# Mutating a minibinder against a putative transcription factor

The starting design was a helical minibinder of 88 residues, modelled with its second and third helices against a putative transcription factor. All structures and binding outcomes here are predictions, with no laboratory measurements behind them.

Target sequence, possibly a single domain of the protein: MKMRLKSPDYVRNQIALSGYSQNLFARHIGITSGYLSLILNQEVDPSPTIAKKISDGIGENIKDIFFALGGLKSETKEKVQLKGGERNEKAK

Starting design: MDFERGERLIRELRAAREDATLDRLFDQAEPYLDQFLKIKHPEVRRVFRIVMVRFEEFKADKRSDELRDEFLDAWEELLRVQRAVEAQ

The two are predicted to dock like this:
């Protein structure tokens, strides 16, 4: 399940009001700064675990910052495509 | 782009097993990969997003050989795509 950020600008403002640069905030909450940047640009939708880390880091409830993307498009392309012709054959 | 440095970081991360070594290499990998935040080419951007998701997953489970290889394979693909774009 994925979570979509409601307002990137609000979160950017709240990070700044907490006295953090974006990079320092990412380190503070335990995610990579590049990943935080992608979330704030709305280029990736994080897991609930990551969404909670961000929300807690600015002192907000997750439901006020994100909304859940439940049930949309039942089988979107979620697999990472490696180079053509290579396949990981390890059985699970 | 300094492809040799990226390729060296990938090789070191494939071999590293100790937490202190992995943490040091993660600290070097982050600024390297952050260079891609400004690159807008669609294919580069698509692979970059995958790399960063996988990076976060591997950092959360440093002992997983599967997560290591998935991250590093995506990073290799990122370098391949970027090199191809720069050659045009």
């Amino acid at each position: 399940m994925k979570m979509r950020l409601k307002s990137p600008d609000y979160v950017r403002n709240q990070i700044a009001l907490s006295g953090y640069s974006q990079n320092l905030f990412a380190r503070h909450i335990g995610i990579t700064s590049g990943y935080l940047s992608l979330i704030l640009n709305q280029e990736v939708d994080p897991s609930p675990t990551i969404a909670k880390k961000i929300s807690d880091g600015i002192g907000e409830n997750i439901k006020d910052i994100f909304f859940a993307l439940g049930g949309l498009k039942s089988e979107t392309k979620e697999k990472v495509q490696l180079k053509g012709g290579e396949r990981n054959e390890k059985a699970k | 782009m300094d492809f040799e440095r990226g390729e060296r970081l990938i090789r070191e991360l494939r071999a590293a097993r100790e937490d202190a070594t992995l943490d040091r290499l993660f600290d070097q990998a982050e600024p390297y990969l952050d260079q891609f935040l400004k690159i807008k080419h669609p294919e580069v951007r698509r692979v970059f997003r995958i790399v960063m998701v996988r990076f976060e997953e591997f950092k959360a489970d440093k002992r997983s050989d599967e997560l290591r290889d998935e991250f590093l394979d995506a990073w290799e693909e990122l370098l391949r795509v970027q090199r191809a774009v720069e050659a045009q």

On binder helix 2, E30 lay against target T32, D34 hydrogen-bonded to target S33, and L37 rested on target G34 and S37. On helix 3, F48 and M52 met target L38, with M52 also covering G34, while R45 and R49 formed salt bridges to target E43. Binder I50 touched target V80. Farther along, binder F55, E56 and K59 gathered around target T32.

## 1. L37V

Replacing leucine with valine on helix 2 was predicted to be deleterious. Leucine had reached target G34 and S37, whereas valine reached only G34, and binder E56 also lost touch with target I31. The shorter side chain probably covered too little of the target helix, and L37 was kept.

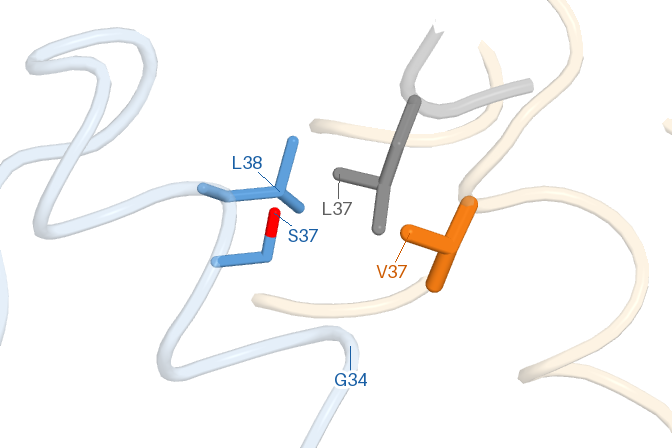
L37V, with the old side chain in gray, the new one in orange, and target G34, S37 and L38 in blue. Dashes in these pictures mark polar contacts in a single prediction; a bond that most other predictions lack is treated as absent in the text.

## 2. E56K

With this charge reversal on helix 3, computed binding went down sharply. Glutamate had lain against target I31 and Y35 and hydrogen-bonded to the backbone and side chain of T32. The variant could not be placed reliably on the target, plausibly because lysine cannot accept hydrogen bonds as a carboxylate does.

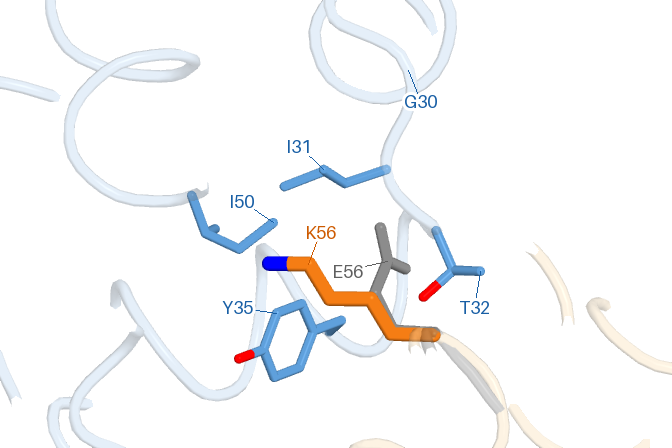
E56K laid onto the earlier design's pose, beside target G30, I31, T32, Y35 and I50.

## 3. D34N

The D34N variant was predicted to bind more tightly. On helix 2, asparagine preserved aspartate's hydrogen bond to target S33 and added one to the backbone of target G34. An amide can donate as well as accept hydrogen bonds, which may suit this uncharged patch. The variant became the best design so far.

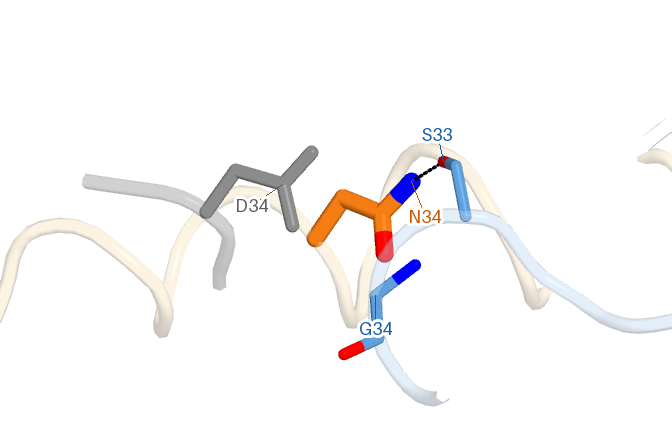
D34N beside target S33 and G34.

## 4. R45N

Predicted binding was weaker with asparagine at this helix 3 position. Arginine's salt bridge to target E43 disappeared, and the short, neutral replacement found no lasting partner. The binder shifted and its L37 gained contact with target L38, apparently too little compensation for the lost charge pair.

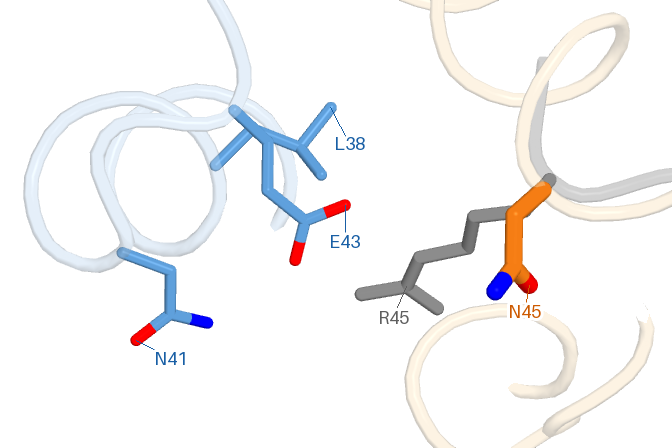
R45N with target L38, N41 and E43.

## 5. M52L

This conservative mutation in the middle of helix 3 came out far behind in the prediction. Leucine touched target G34 and L38 just as methionine had, and binder E56 even gained packing against target T32. The contacts do not explain the loss, though a branched side chain may fit less easily here than flexible methionine.

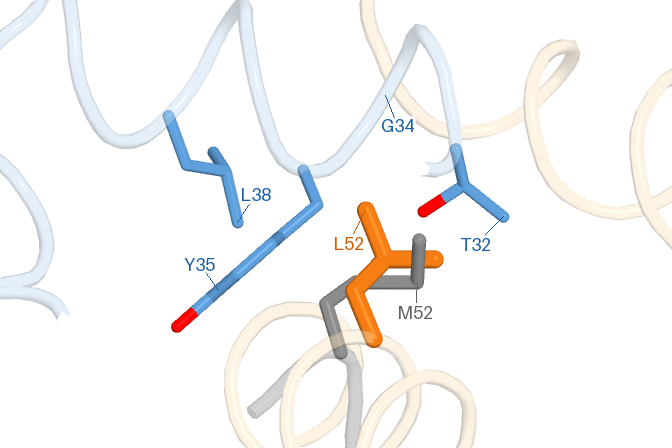
M52L among target T32, G34, Y35 and L38.

## 6. M52E

Glutamate at the same position was predicted to be strongly deleterious. Methionine had covered target G34 and L38, but no dependable bound arrangement emerged for this variant. Burying a charge against that largely nonpolar surface would probably cost hydration and return little.

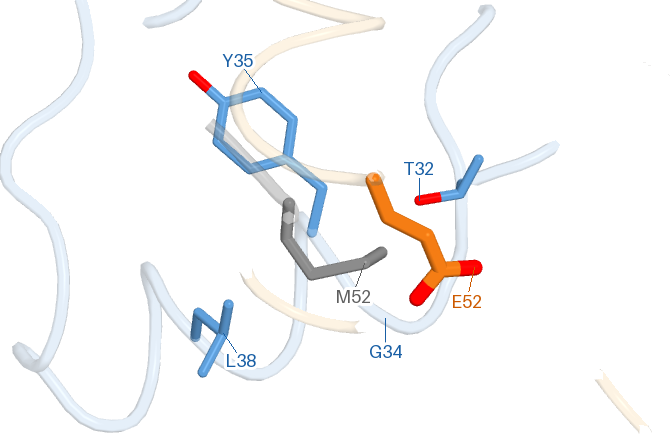
M52E with target T32, G34, Y35 and L38.

## 7. E30Q

Computed binding went down when this helix 2 glutamate became glutamine. Both residues lay against target T32 and hydrogen-bonded to the backbone of target S33, and binder E56 gained packing on T32. These contacts offer no clear reason for the decline.

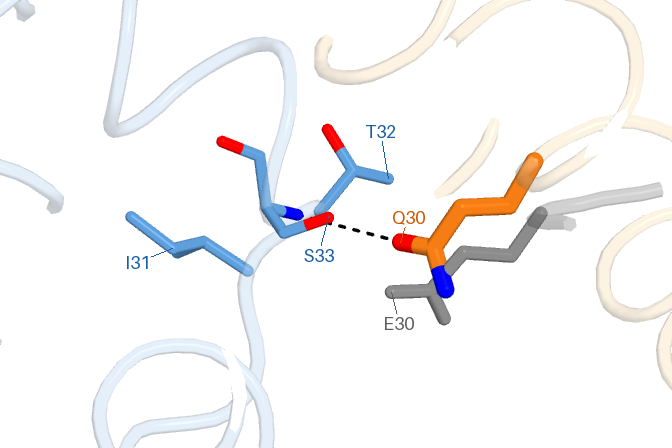
E30Q near target I31, T32 and S33.

## 8. E43M

Mutating the binder's own E43, on helix 3, gave a variant predicted to bind more weakly. Glutamate had only grazed target N88, and methionine made no persistent contact. So small a change at the interface leaves the outcome unexplained.

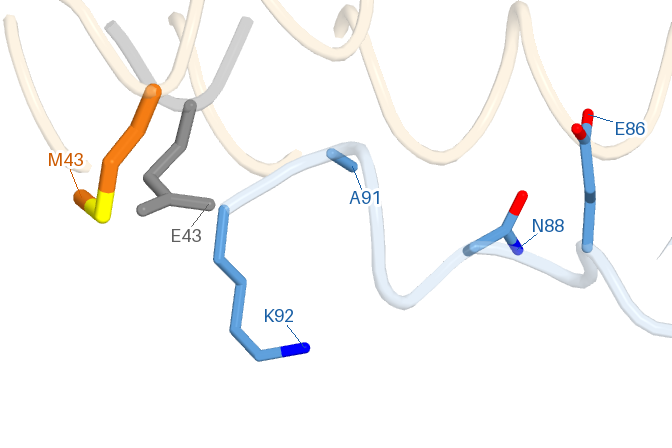
Binder mutation E43M with target E86, N88, A91 and K92.

## 9. K59R

Predicted binding was much stronger with arginine at this helix 3 position. Like lysine, it rested against target T32, so no new partner accounts for the gain. Its broad, flat guanidinium group may fit that surface better while preserving the positive charge. K59R joined D34N in the best design so far.

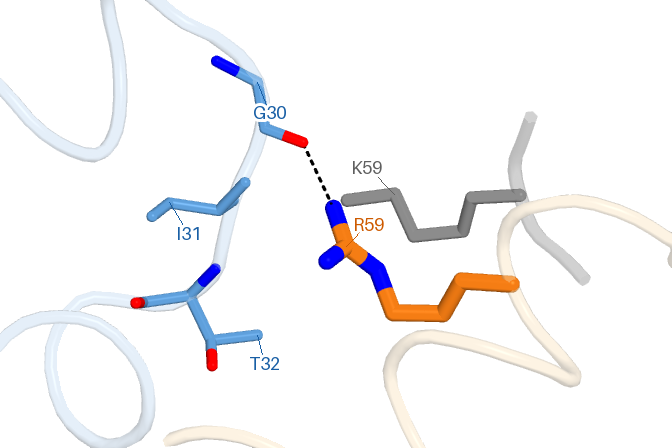
K59R beside target G30, I31 and T32.

## 10. E30S

Serine at position 30 was predicted to be neutral. It gave up glutamate's hydrogen bond to the backbone of target S33 and only brushed target T32. Since glutamine had kept those contacts and fallen behind, they seem a poor guide to this position's value. E30 stayed.

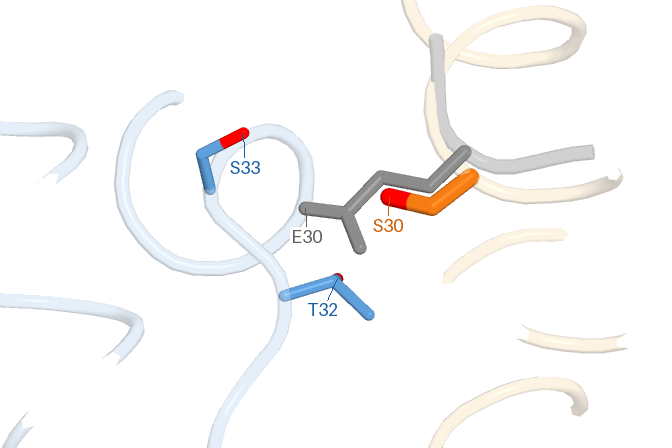
E30S next to target T32 and S33.

## 11. E56H

The E56H variant was predicted to bind far more weakly. The binder moved, leaving histidine against target Y35 and I50, without glutamate's contact with target I31 or its hydrogen bonds to T32. Packing by the ring apparently could not replace that polar anchor.

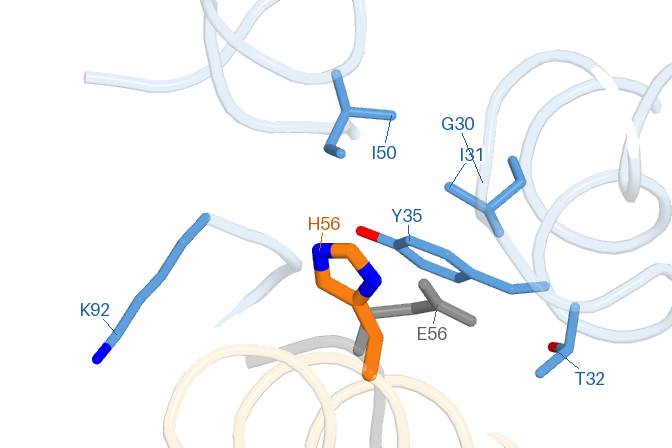
E56H with target G30, I31, T32, Y35, I50 and K92.

## 12. E70L

Computed binding was essentially unchanged by this mutation on helix 4. Glutamate had made only glancing contact with target R87, and leucine settled against nothing on the target. The position seemed peripheral, and the mutation was not carried forward.

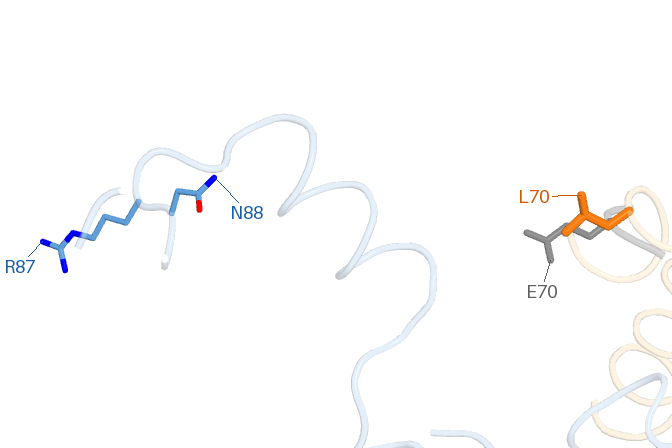
E70L with target R87 and N88.

## 13. R49Q

Glutamine at this helix 3 position came out about level in the prediction. It kept arginine's contacts with target L38 and V44, while a hydrogen bond replaced the salt bridge and packing at target E43. A neutral polar side chain of sufficient reach may therefore serve here, although R49 was retained.

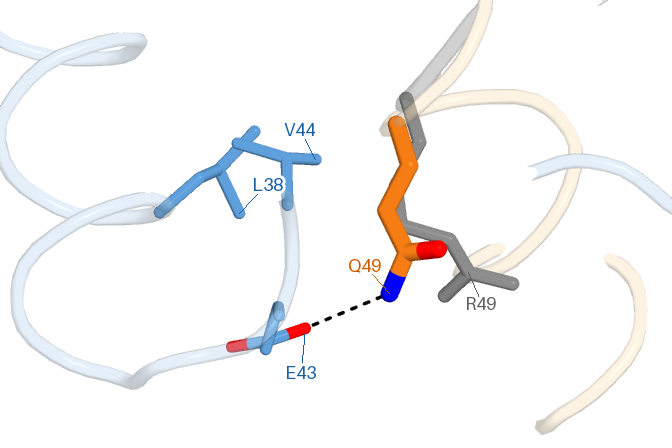
R49Q beside target L38, E43 and V44.

## 14. N34T

Changing the previously introduced asparagine to threonine was predicted to be deleterious. The hydrogen bonds to target S33 and the G34 backbone gave way to faint contacts, and binder E77 lost its packing on target L82. Threonine's hydroxyl probably sat too close to its own backbone to stand in for the amide.

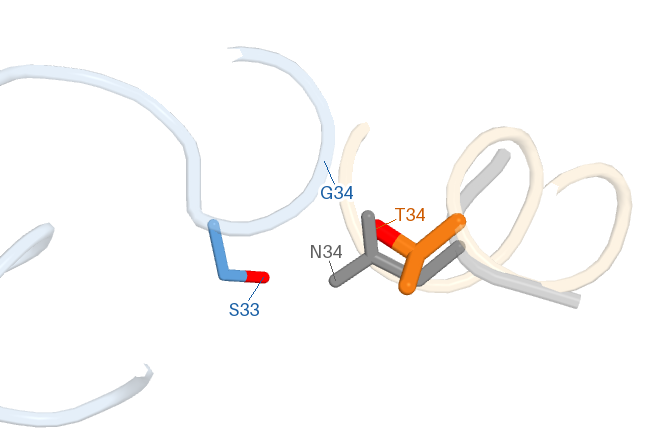
N34T with target S33 and G34.

## 15. E56R

Predicted binding was far weaker with arginine at position 56. Where glutamate had hydrogen-bonded to target T32 beside I31 and Y35, the variant had no trustworthy placement. Together with lysine and histidine, this suggests a need for a well-positioned hydrogen-bond acceptor such as glutamate's carboxylate.

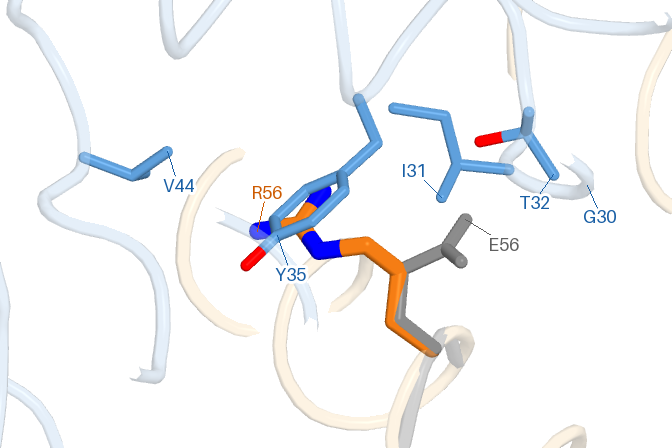
E56R laid onto the earlier design's pose, with target G30, I31, T32, Y35 and V44.

## 16. F48I

Computed binding went down steeply when this helix 3 phenylalanine became isoleucine. The ring had leaned on target L38, whereas isoleucine held no stable contact, and binder N34 lost its hydrogen bond to the target G34 backbone. Hydrophobicity alone appeared insufficient without the ring's reach and breadth.

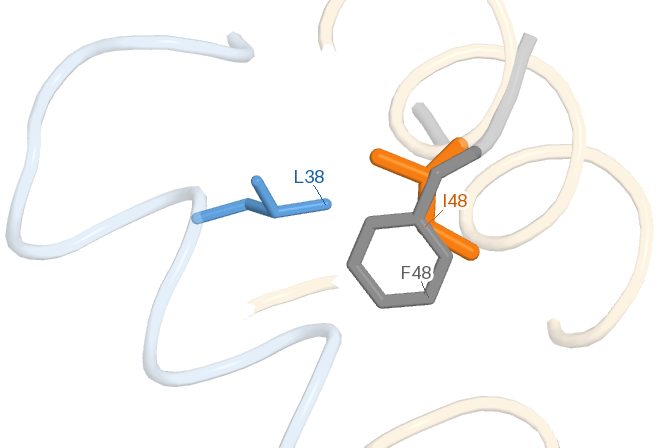
F48I beside target L38.

## 17. V53T

This mutation on helix 3 was predicted to be beneficial. Valine had sat against target V44, while the similarly shaped but more polar threonine only skimmed target Y35 and V44. Elsewhere, binder E77 gained a salt bridge to target K83. That pairing may have contributed, since the local contacts do not explain the gain. V53T was added to the best design so far.

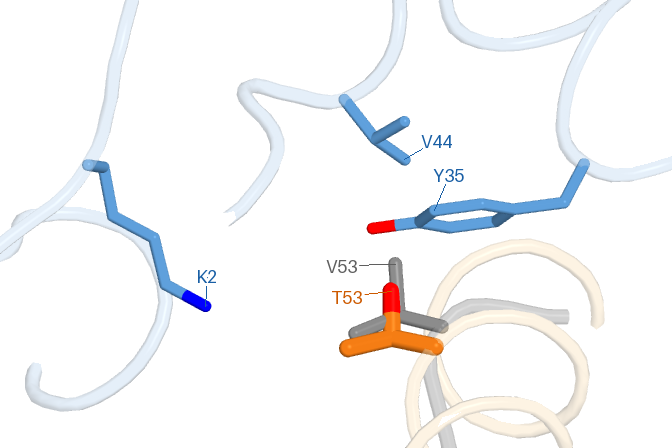
V53T with target K2, Y35 and V44.

## 18. M52W

Tryptophan at position 52 came out far behind in the prediction. Methionine had fitted against target G34 and L38, but the variant's position on the target was uncertain. The bulky, rigid indole was probably too large for the space, and M52 was kept.

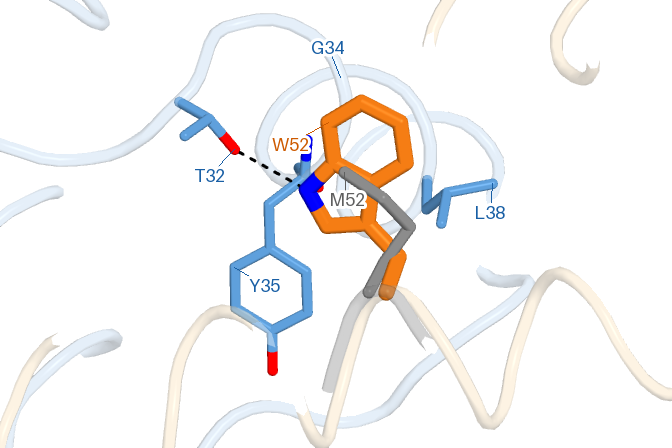
M52W with target T32, G34, Y35 and L38.

## The final design

The best design overall carried D34N, V53T and K59R. Its predicted binding was much stronger than that of the starting design, and its interface was modelled with confidence.

Final sequence: MDFERGERLIRELRAAREDATLDRLFDQAEPYLNQFLKIKHPEVRRVFRIVMTRFEEFRADKRSDELRDEFLDAWEELLRVQRAVEAQ

Beyond the central patch, the binder engaged a loop near the end of the target sequence. Binder R46 hydrogen-bonded to the backbone of target Q81 and L82, while binder I50, A74 and E77 gathered around L82. Binder E77 paired with target K83, although the like charge of binder R80 also lay near that lysine.

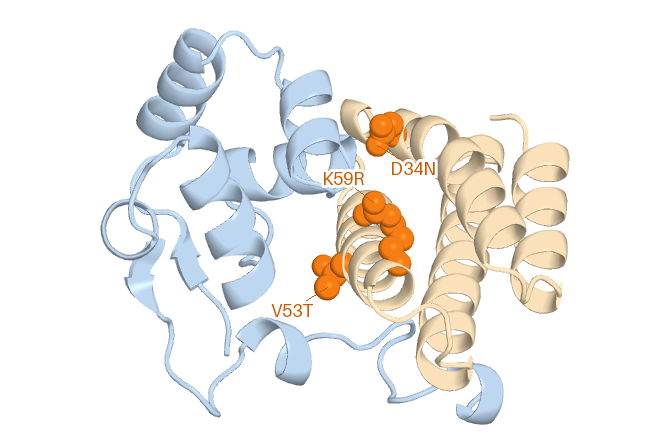
The whole final complex, with the target in pale blue, the binder in pale orange, and the side chains changed by D34N, V53T and K59R as orange spheres.

## What this target wants from a binder

The predictions favor a closely fitted nonpolar center on helix 3, with methionine at binder position 52 over target G34 and L38, and phenylalanine at 48 against L38. Around target T32, they favor glutamate at 56 to accept hydrogen bonds and arginine at 59 for packing. Facing target E43, arginine is preferred at 45, while 49 tolerates glutamine. Threonine is favored over valine at 53, and helix 2 is best served by an asparagine amide at 34 and leucine's reach at 37.

The largest predicted penalties argue against leucine, glutamate or tryptophan at 52, lysine, arginine or histidine at 56, and isoleucine at 48. Threonine at 34, valine at 37 and asparagine at 45 are also disfavored, probably for lack of reach, as are glutamine at 30 and methionine at 43, for reasons the contacts leave open.